The target is precorrin-2 dehydrogenase from Clostridium cadaveris: MILVMNNDSKFFPLFIDIKNKKILVVGGGTIATRRVKTLLNFGASIEVVSPHVTEELRELENKKYIRVEYRKFISKDIDGCILVVAATNDRETNHLIGEEAKKQSIFTSVADCKEESTFYFPAIFEDERIIGGLVSKGGNDHKRVRKTAEELRAFLNKEEI

We start from this 63-residue minibinder: GKYKLTFKGFEFEVNAWDYLDEDVELVVIEELMDQVEWNEEMSPEDKAELMKILKEEKAKLEQ

Modelled complex:
């Protein structure tokens, strides 16, 4: 049997329990805020590191849903995390985060570089009994994934006769 | 995708590849607005002018 070799990404679809697990989000803008909200829906213990954060992140901090460190990232921030999200507006900082996470075998989403990412955030669809996730195989067809997720959500919520 | 904005000599850049549940253009505009808000070199008048432009573009995308 001969396997056909191709250069497509081979991201294994996996469901992990992140409840009360430490996750670092570096960055405080809109992209970081959206990632924080996704992770909070699954009960993660989130630390945000950024000099500035959106009003929404500050509200989440005030309600004690997250912890915020108002400063720039340092490599020690990664210690003990199961996942790291690099969502700053600085290419070099995001690269450094990805490299440091690799040294510790911690999966990383790098918002500005799919090639540096070792996990992808999926489009999530669910009902009271099922949860699913969609990614594009190349990490570059987000309109197709979004449309398909919307169709799947509609299917799950369809009333049957 | 990479998005750049230049305004009176200031440059802003957003690169976002994996936001799958929303219109990436809307996410990019909101991220640019964050960068403008937190820019330490722009005058308050220049910030207000650029922010108005960005809010108008955001409104067009939300229709």
């Amino acid at each position: 049997m001969i396997l056909v070799m191709n250069n497509d990404s081979k991201f294994f679809p996996l469901f992990i329990d992140i409840k009360n697990k430490k996750i670092l989000v570096v960055g405080g803008g809109t992209i970081a805020t959206r990632r924080v909200k996704t992770l909070l829906n699954f009960g993660a213990s989130i630390e945000v590191v950024s000099p500035h954060v959106t009003e929404e992140l500050r509200e989440l901090e005030n309600k004690k849903y997250i912890r915020v460190e108002y400063r720039k990232f340092i490599s020690k921030d990664i210690d003990g995390c199961i996942l790291v999200v690099a969502a700053t507006n600085d290419r070099e900082t995001n690269h450094l985060i990805g490299e440091e996470a690799k040294k510790q075998s911690i999966f990383t989403s790098v918002a500005d570089c799919k090639e540096e990412s070792t996990f992808y955030f999926p489009a999530i669809f669910e009902d009271e009994r099922i949860i699913g996730g969609l990614v594009s195989k190349g990490g570059n067809d987000h309109k197709r994934v979004r449309k398909t997720a919307e169709e799947l959500r509609a299917f799950l919520n369809k009333e049957e006769i | 995708g990479k998005y750049k904005l230049t305004f009176k000599g200031f440059e802003f850049e957003v690169n976002a590849w994996d936001y799958l549940d929303e219109d990436v253009e809307l996410v990019v505009i909101e991220e640019l607005m964050d960068q403008v808000e937190w820019n330490e070199e722009m005058s308050p008048e220049d910030k207000a002018e650029l922010m108005k432009i960005l809010k108008e573009e955001k409104a067009k995308l939300e229709q």

The structures we discuss are computed rather than measured, so please take every effect on binding as a prediction drawn from them.

## Design 1: E22A+E31N

We begin with two glutamates in the binder's first helix. E22 forms a salt bridge with target R34, while E31 hydrogen-bonds to the backbone of target T30 and I31. The prediction for E22A+E31N: a worse binder.

A22 only grazes the target. N31 still rests against target I31, but its hydrogen bond goes to target N89. Losing either the salt bridge or the backbone bonds could explain the drop, and the starting design remains the current lead.

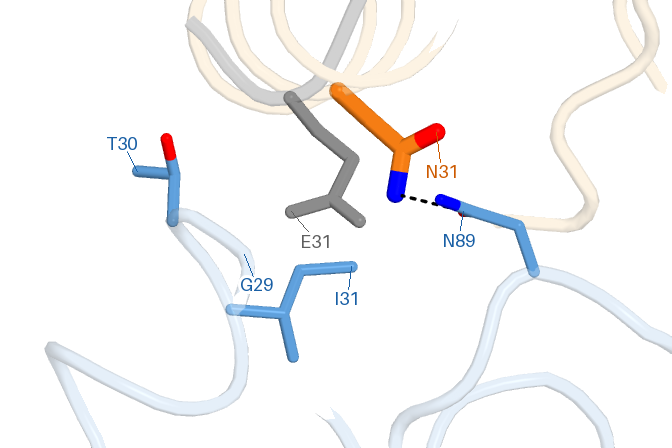
E31N beside target G29, T30, I31 and N89, with the old side chain in gray, the new one in orange and target residues in blue. Here and below, any dashes link polar atoms that lie close in one sampled model; the text counts only contacts that most of the models share.

## Design 2: Y19R+D21L

Now look at the loop before that helix. Binder Y19 brushes target R35 and H142, and D21 forms a salt bridge with target R153. Y19R+D21L is predicted to make the design bind far worse.

The variant cannot be placed reliably, so we have no new contacts to read. Adding a positive charge and removing a negative one probably suits this arginine-rich surface poorly. We keep neither substitution.

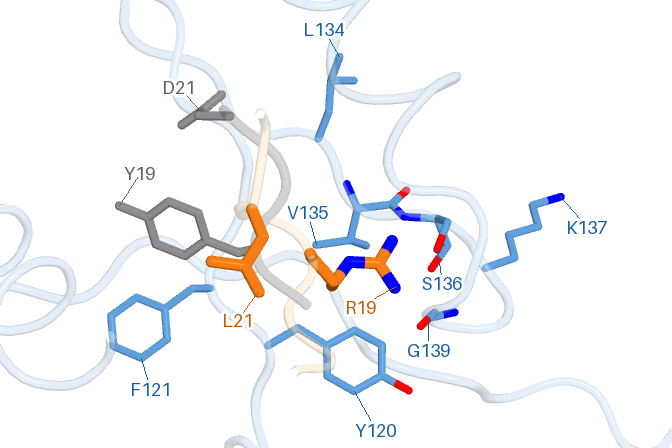
Y19R+D21L laid onto the earlier design's pose, near target Y120, F121, L134 to K137 and G139.

## Design 3: D21E+E31G+Q35E

Here we alter binder D21, paired with target R153; E31, bonded to the target backbone; and Q35, which leans on target N89. Between the current lead and this variant, the better predicted binder is the lead, by a wide margin.

E21 keeps the salt bridge and reaches target A123 and R146, and E35 gains a hydrogen bond to target N89. G31, however, holds nothing steadily. Glycine removes the carboxylate and tends to destabilize helices, so it is a plausible cause, though not an isolated one.

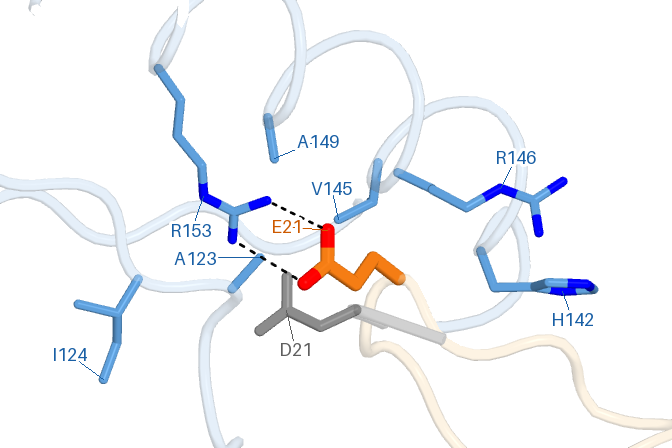
D21E among target residues including A123, R146 and R153.

## Design 4: Q35N+E37K

Binder Q35 lies against target N89, while E37 has no lasting contact with the target. The prediction classes Q35N+E37K as affinity-enhancing, and it becomes the current lead.

N35 stays against target N89 and adds a hydrogen bond, perhaps because the shorter amide fits better. K37 remains unengaged, though it could contribute indirectly. The gain comes despite losses elsewhere, including the salt bridge from binder E30 to target R34.

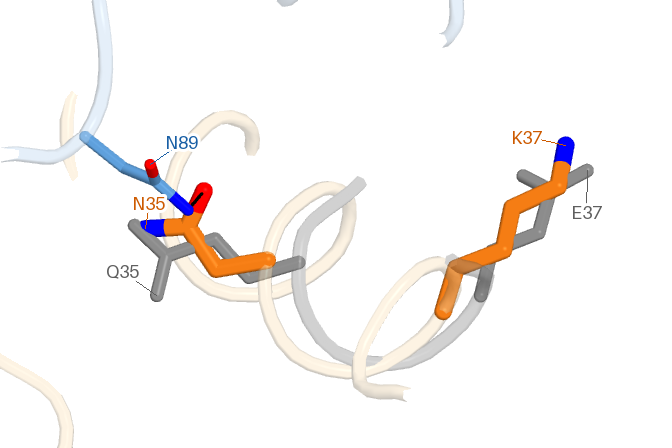
Q35N+E37K, shown with target N89.

## Design 5: Y19F+D23Y+E31K

In our new lead, Y19 skims the target around F121 and H142, D23 grazes target R146, and E31 holds the backbone of target T30 and I31. With Y19F+D23Y+E31K, we get a far weaker predicted hit than the current lead.

No dependable bound arrangement emerges. Lysine cannot accept hydrogen bonds from backbone NH groups as glutamate can, and losing acids beside a basic surface may add to the cost.

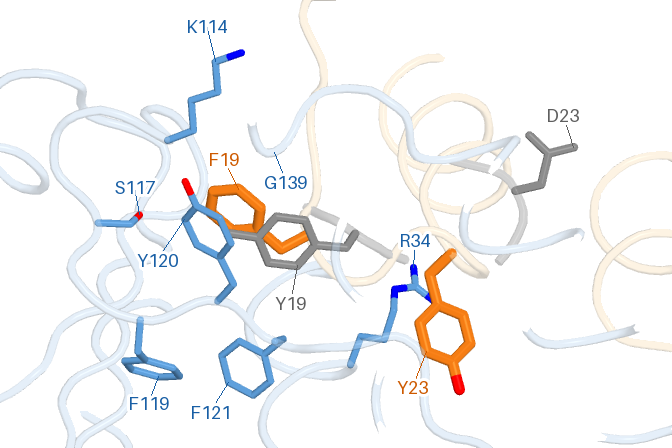
Y19F+D23Y with target residues including R34, K114, Y120 and F121.

## Design 6: A16G+E31D

Binder A16, in the second strand, lightly touches target I31, A111 and H142. E31, bonded to the target backbone, keeps its charge here but loses a methylene. The computed result for A16G+E31D: a much worse binder.

D31 bonds to the backbone of target T30 but no longer to that of I31, and G16 merely brushes target A111. Reach may matter as well as charge, although glycine could also loosen the strand.

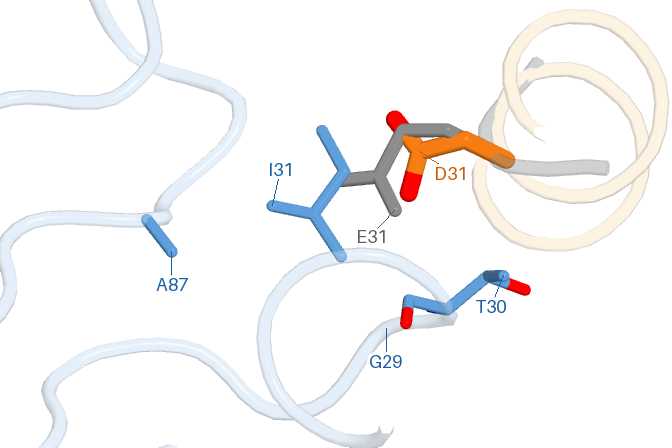
E31D beside target G29, T30, I31 and A87.

## Design 7: D18Y+D21M+E22Q

Binder D18, D21 and E22 form salt bridges with target R35, R153 and R34, respectively. D18Y+D21M+E22Q is expected to make the design bind far worse.

The model finds no convincing placement. All the replacements are neutral, so a likely reason is lost attraction to the target's arginines, but we cannot tell which acid matters most.

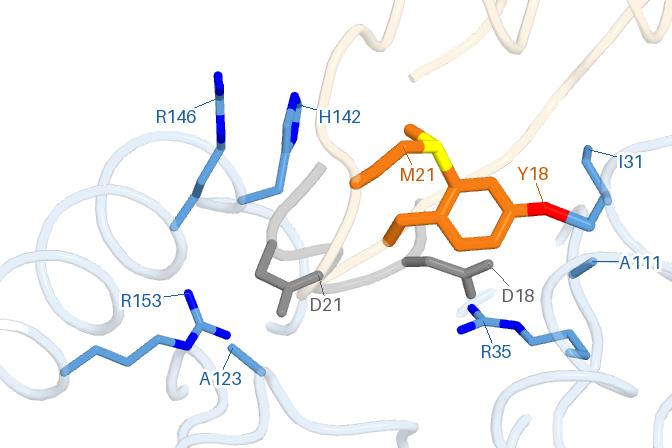
D18Y+D21M with target residues including R35, H142, R146 and R153.

## Design 8: E22I+W38F

Binder E22 pairs with target R34, and W38 spreads across target G28, G29, H52, V53 and T54. Of the current lead and E22I+W38F, the prediction prefers the lead.

F38 covers only target H52 and V53, suggesting that the smaller ring cannot span this patch. I22 touches target R34 without a salt bridge, and its backbone bonds to target R146. Elsewhere, binder E40 picks up target H52, while D21 loses its bridge to target R153, so ring size may be only part of the explanation.

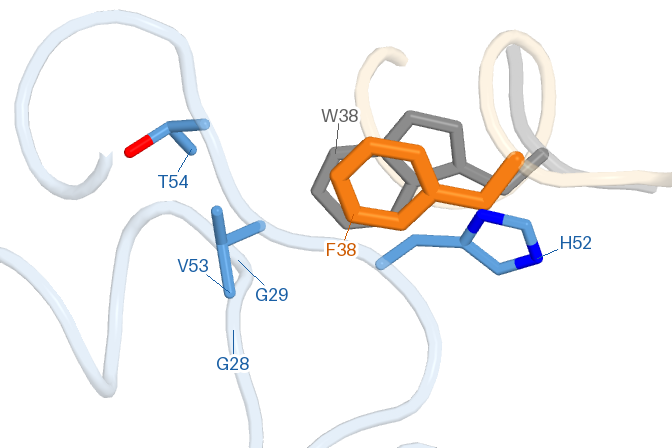
W38F against target G28, G29, H52, V53 and T54.

## Design 9: E22K+E31Q

We return to binder E22, the partner of target R34, and E31, on the backbone of target T30 and I31. E22K+E31Q falls in the predicted affinity-reducing class.

Q31 preserves the backbone bonds, while K22 puts a positive charge next to target R34. Repulsion is the natural suspect, but a neutral amide may also hold that backbone less firmly than a carboxylate.

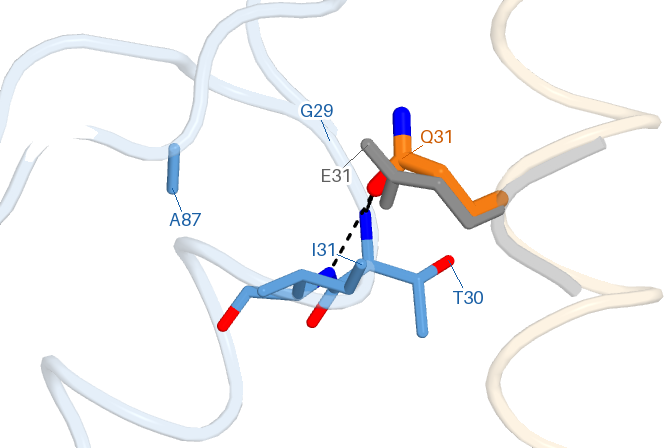
E31Q beside target G29, T30, I31 and A87.

## Design 10: V24G+D34N+E62K

Our lead is still design 4. Its V24 grazes target H142, D34 touches target G29 and hydrogen-bonds to the side chain and backbone of target T30, and E62 has no steady partner. With V24G+D34N+E62K, the binder is a stronger predicted hit, and we carry all three forward.

N34 keeps just the side-chain bond to target T30, and neither G24 nor K62 engages. Elsewhere, binder W17 regains a backbone bond with target A111, V27 meets target I31, and E31 meets target G29, although D21 loses its bridge to target R153. The binder may settle differently, but contacts at the substituted positions do not explain the gain.

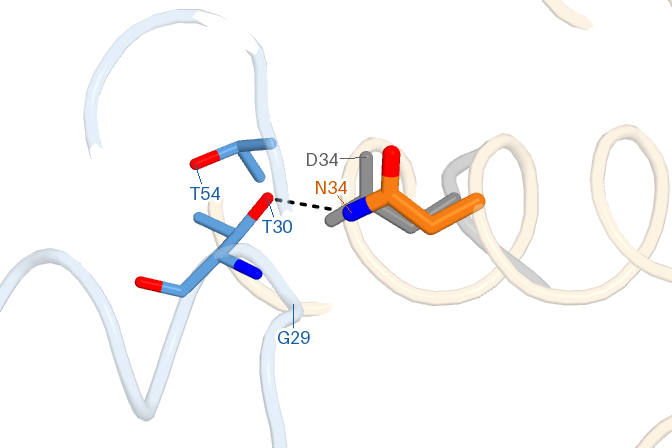
D34N near target G29, T30 and T54.

## Design 11: Y19F+L20D

Back in the binder's loop, Y19 only just reaches target H142, and L20 only just reaches target R146. The prediction for Y19F+L20D: a better binder, which becomes the current lead.

F19 nestles against target I31 and R35, and D20 hydrogen-bonds to target H142. Binder D21 also gains a salt bridge with target R146. Removing the hydroxyl may favor the ring's nonpolar contacts, while the added acid plausibly suits the basic surroundings. The credit belongs to the pair.

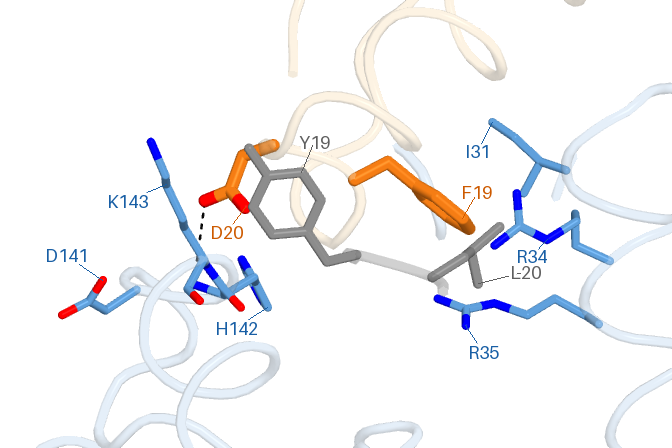
Y19F+L20D, with the old binder laid onto the new pose, near target I31, R34, R35 and D141 to K143.

## Design 12: N15Y+D18P

Binder N15 hydrogen-bonds to the backbone of target D112. D18 pairs with target R35 and now also bonds to target H142. In the model, N15Y+D18P makes the design bind far worse.

Y15 and P18 still touch target D112 and H142, respectively, but those polar bonds disappear. The binder shifts, and its D21 loses the bridge to target R146. Simple contact seems a poor replacement for directional bonds, and proline may also distort the loop.

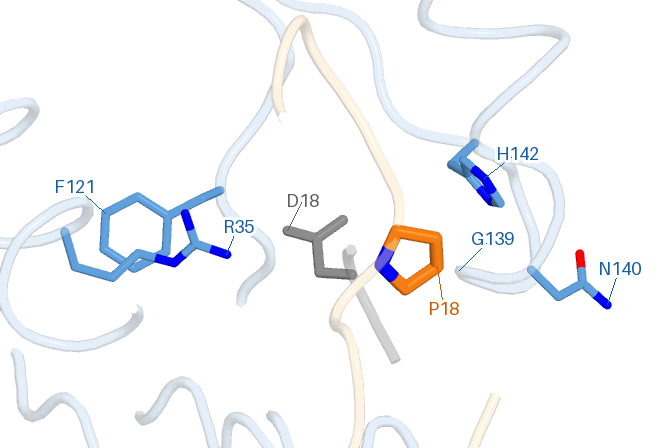
D18P with target R35, F121, G139, N140 and H142.

## Design 13: A16Y+D18A+E31N

Binder A16 sits lightly by target I31 and A111, D18 engages target R35 and H142, and E31 lies along target G29 to I31. Comparing this variant with the current lead, we find the lead far ahead in predicted binding.

The variant has no trustworthy placement. Tyrosine may be too bulky for alanine's space, and the other substitutions remove carboxylates that appear to anchor the loop and helix.

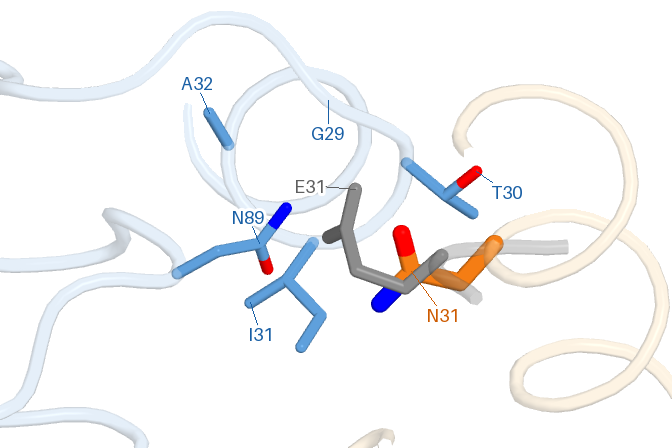
E31N beside target G29 to A32 and N89.

## Design 14: N15R+D18T+N35D

These binder positions all make hydrogen bonds: N15 to target D112, N35 to target N89, and D18 to target H142, alongside its bridge to target R35. The computed classification of N15R+D18T+N35D is strongly affinity-reducing.

D35 keeps its hydrogen bond, but R15 loses its own, and T18 only skims target A111. Again the binder shifts, and D21 loses its salt bridge. The resemblance to design 12 points toward positions 15 and 18, without separating them.

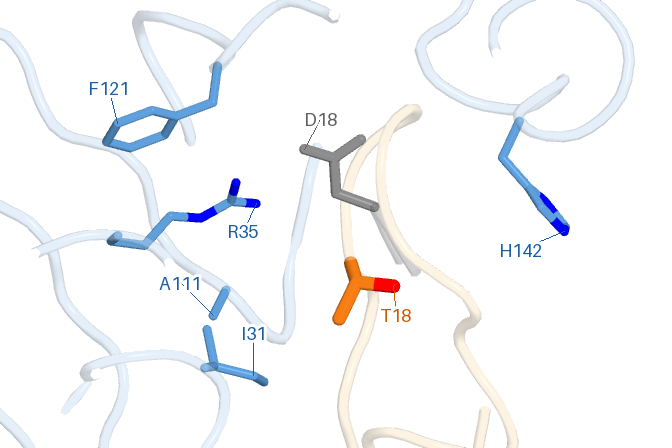
D18T with target I31, R35, A111, F121 and H142.

## Design 15: F19Y+E31Q

Binder F19 rests on target I31 and R35, and E31 bonds to the backbone of target T30 and I31. The binder with F19Y+E31Q is predicted to be a far weaker hit than the current lead.

Y19 occupies a different patch, including target Y120, P122 and V135, and hydrogen-bonds to target S136, G139 and N140. Q31 keeps the backbone bonds. Yet binder D21 loses its bridge to target R146, and N35 its bond to target N89. Relocating the ring or neutralizing position 31 may cost more than the new contacts return.

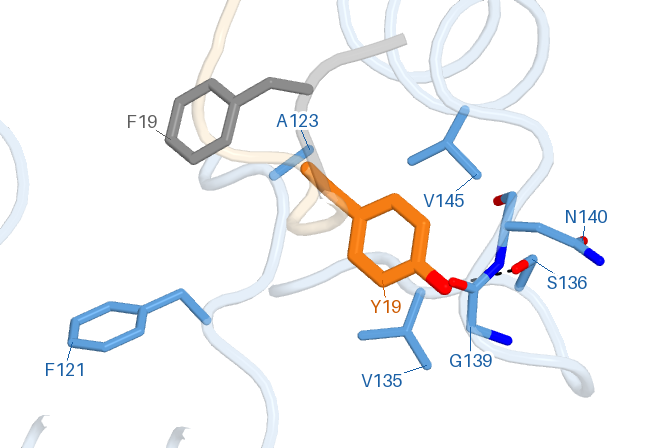
F19Y, with the old binder laid onto the new pose, among target residues including V135, S136, G139 and N140.

## Design 16: W17A+F19P+D21E

Binder W17 lies against target A111 to K114, Y120, G139 and H142, and bonds to the backbone of target V110 and A111. F19 touches target I31 and R35, and D21 pairs with target R146. The modelled outcome for W17A+F19P+D21E: a much worse binder.

A17 and P19 hardly reach the target, the binder shifts, and E21 pairs with target R34 and R35 instead. Removing both aromatic rings probably takes away much of what seats this loop.

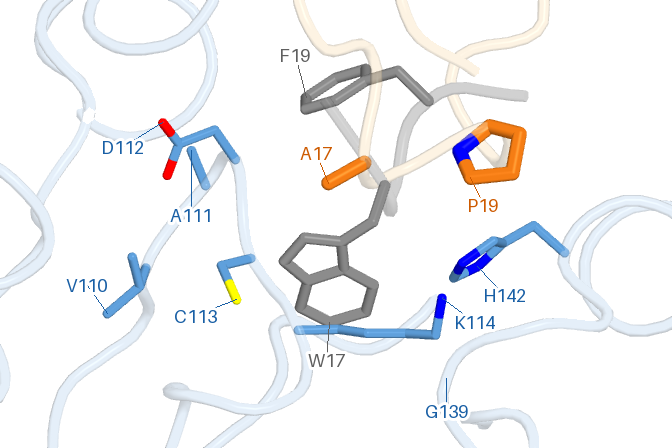
W17A+F19P with target V110 to K114, G139 and H142.

## Design 17: D21Q+E31I

Binder D21 touches target K143 and pairs with target R146, while E31 bonds to the backbone of target T30 and I31. D21Q+E31I is predicted to make binding far worse.

The model cannot settle on a bound position. Glutamine cannot form a salt bridge, and isoleucine's side chain cannot hydrogen-bond, so the loop and helix may lose their holds together.

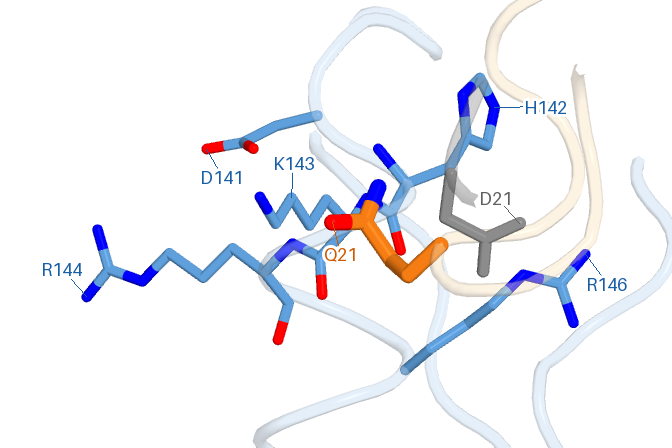
D21Q laid onto the earlier design's pose, near target D141 to R144 and R146.

## Design 18: E30S+W38H

Binder E30 leans on target T30, and W38 covers target G28, G29 and H52 to T54. Of the current lead and E30S+W38H, the lead is by far the better predicted binder.

The variant's placement is too uncertain to give us contacts. Histidine, like the phenylalanine of design 8, may be too small for this patch, and it is more polar. Serine could also weaken the helix.

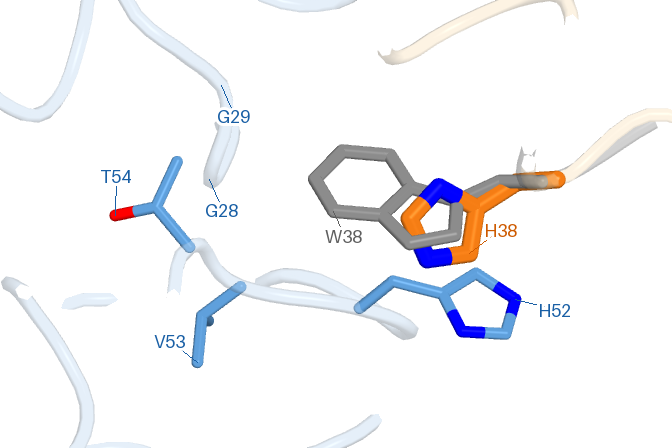
W38H laid onto the earlier design's pose, against target G28, G29, H52, V53 and T54.

## What this target wants

The best design overall is design 11, which carries Y19F+L20D+V24G+D34N+Q35N+E37K+E62K. It is predicted to bind far better than the start, and its interface is modelled with confidence.

Here is its sequence: GKYKLTFKGFEFEVNAWDFDDEDGELVVIEELMNNVKWNEEMSPEDKAELMKILKEEKAKLKQ

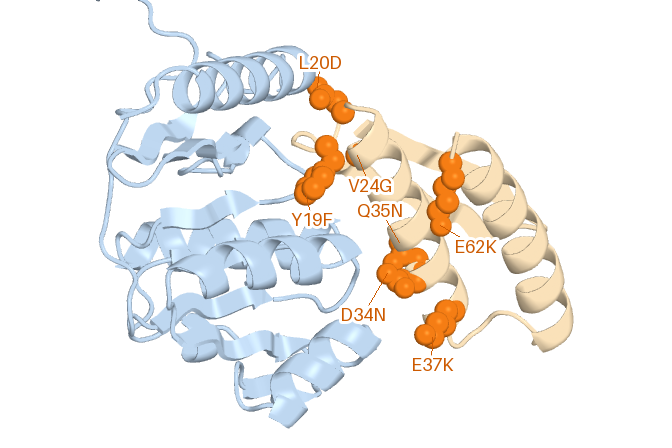
The whole final complex, with the target in pale blue, the binder in pale orange and side chains that differ from the start as orange spheres.

Substitutions always came in groups, so our lessons about single positions are inferences. In the binder's strand and loop, the predictions favor asparagine at 15 for the backbone of target D112, tryptophan at 17 against target A111 to K114, and phenylalanine at 19 on target I31 and R35. Around those rings they favor aspartates at 18, 20 and 21, facing target R35, H142 and R146.

Along the helix, they favor glutamate at 31, with the charge and reach to hold the backbone of target T30 and I31, and a broad tryptophan at 38 across target G28, G29 and H52 to T54. Asparagines at 34 and 35 supply hydrogen bonds to target T30 and N89. An acid near target R34 also appears useful, a role played by binder E22 at the start and D23 at the end.

The predictions argue against shrinking either tryptophan, putting proline in the loop, or removing the acids that face the target's arginines. Every design that replaces binder D18, D21, E22 or E31 is predicted to bind worse, even when it gains contacts elsewhere.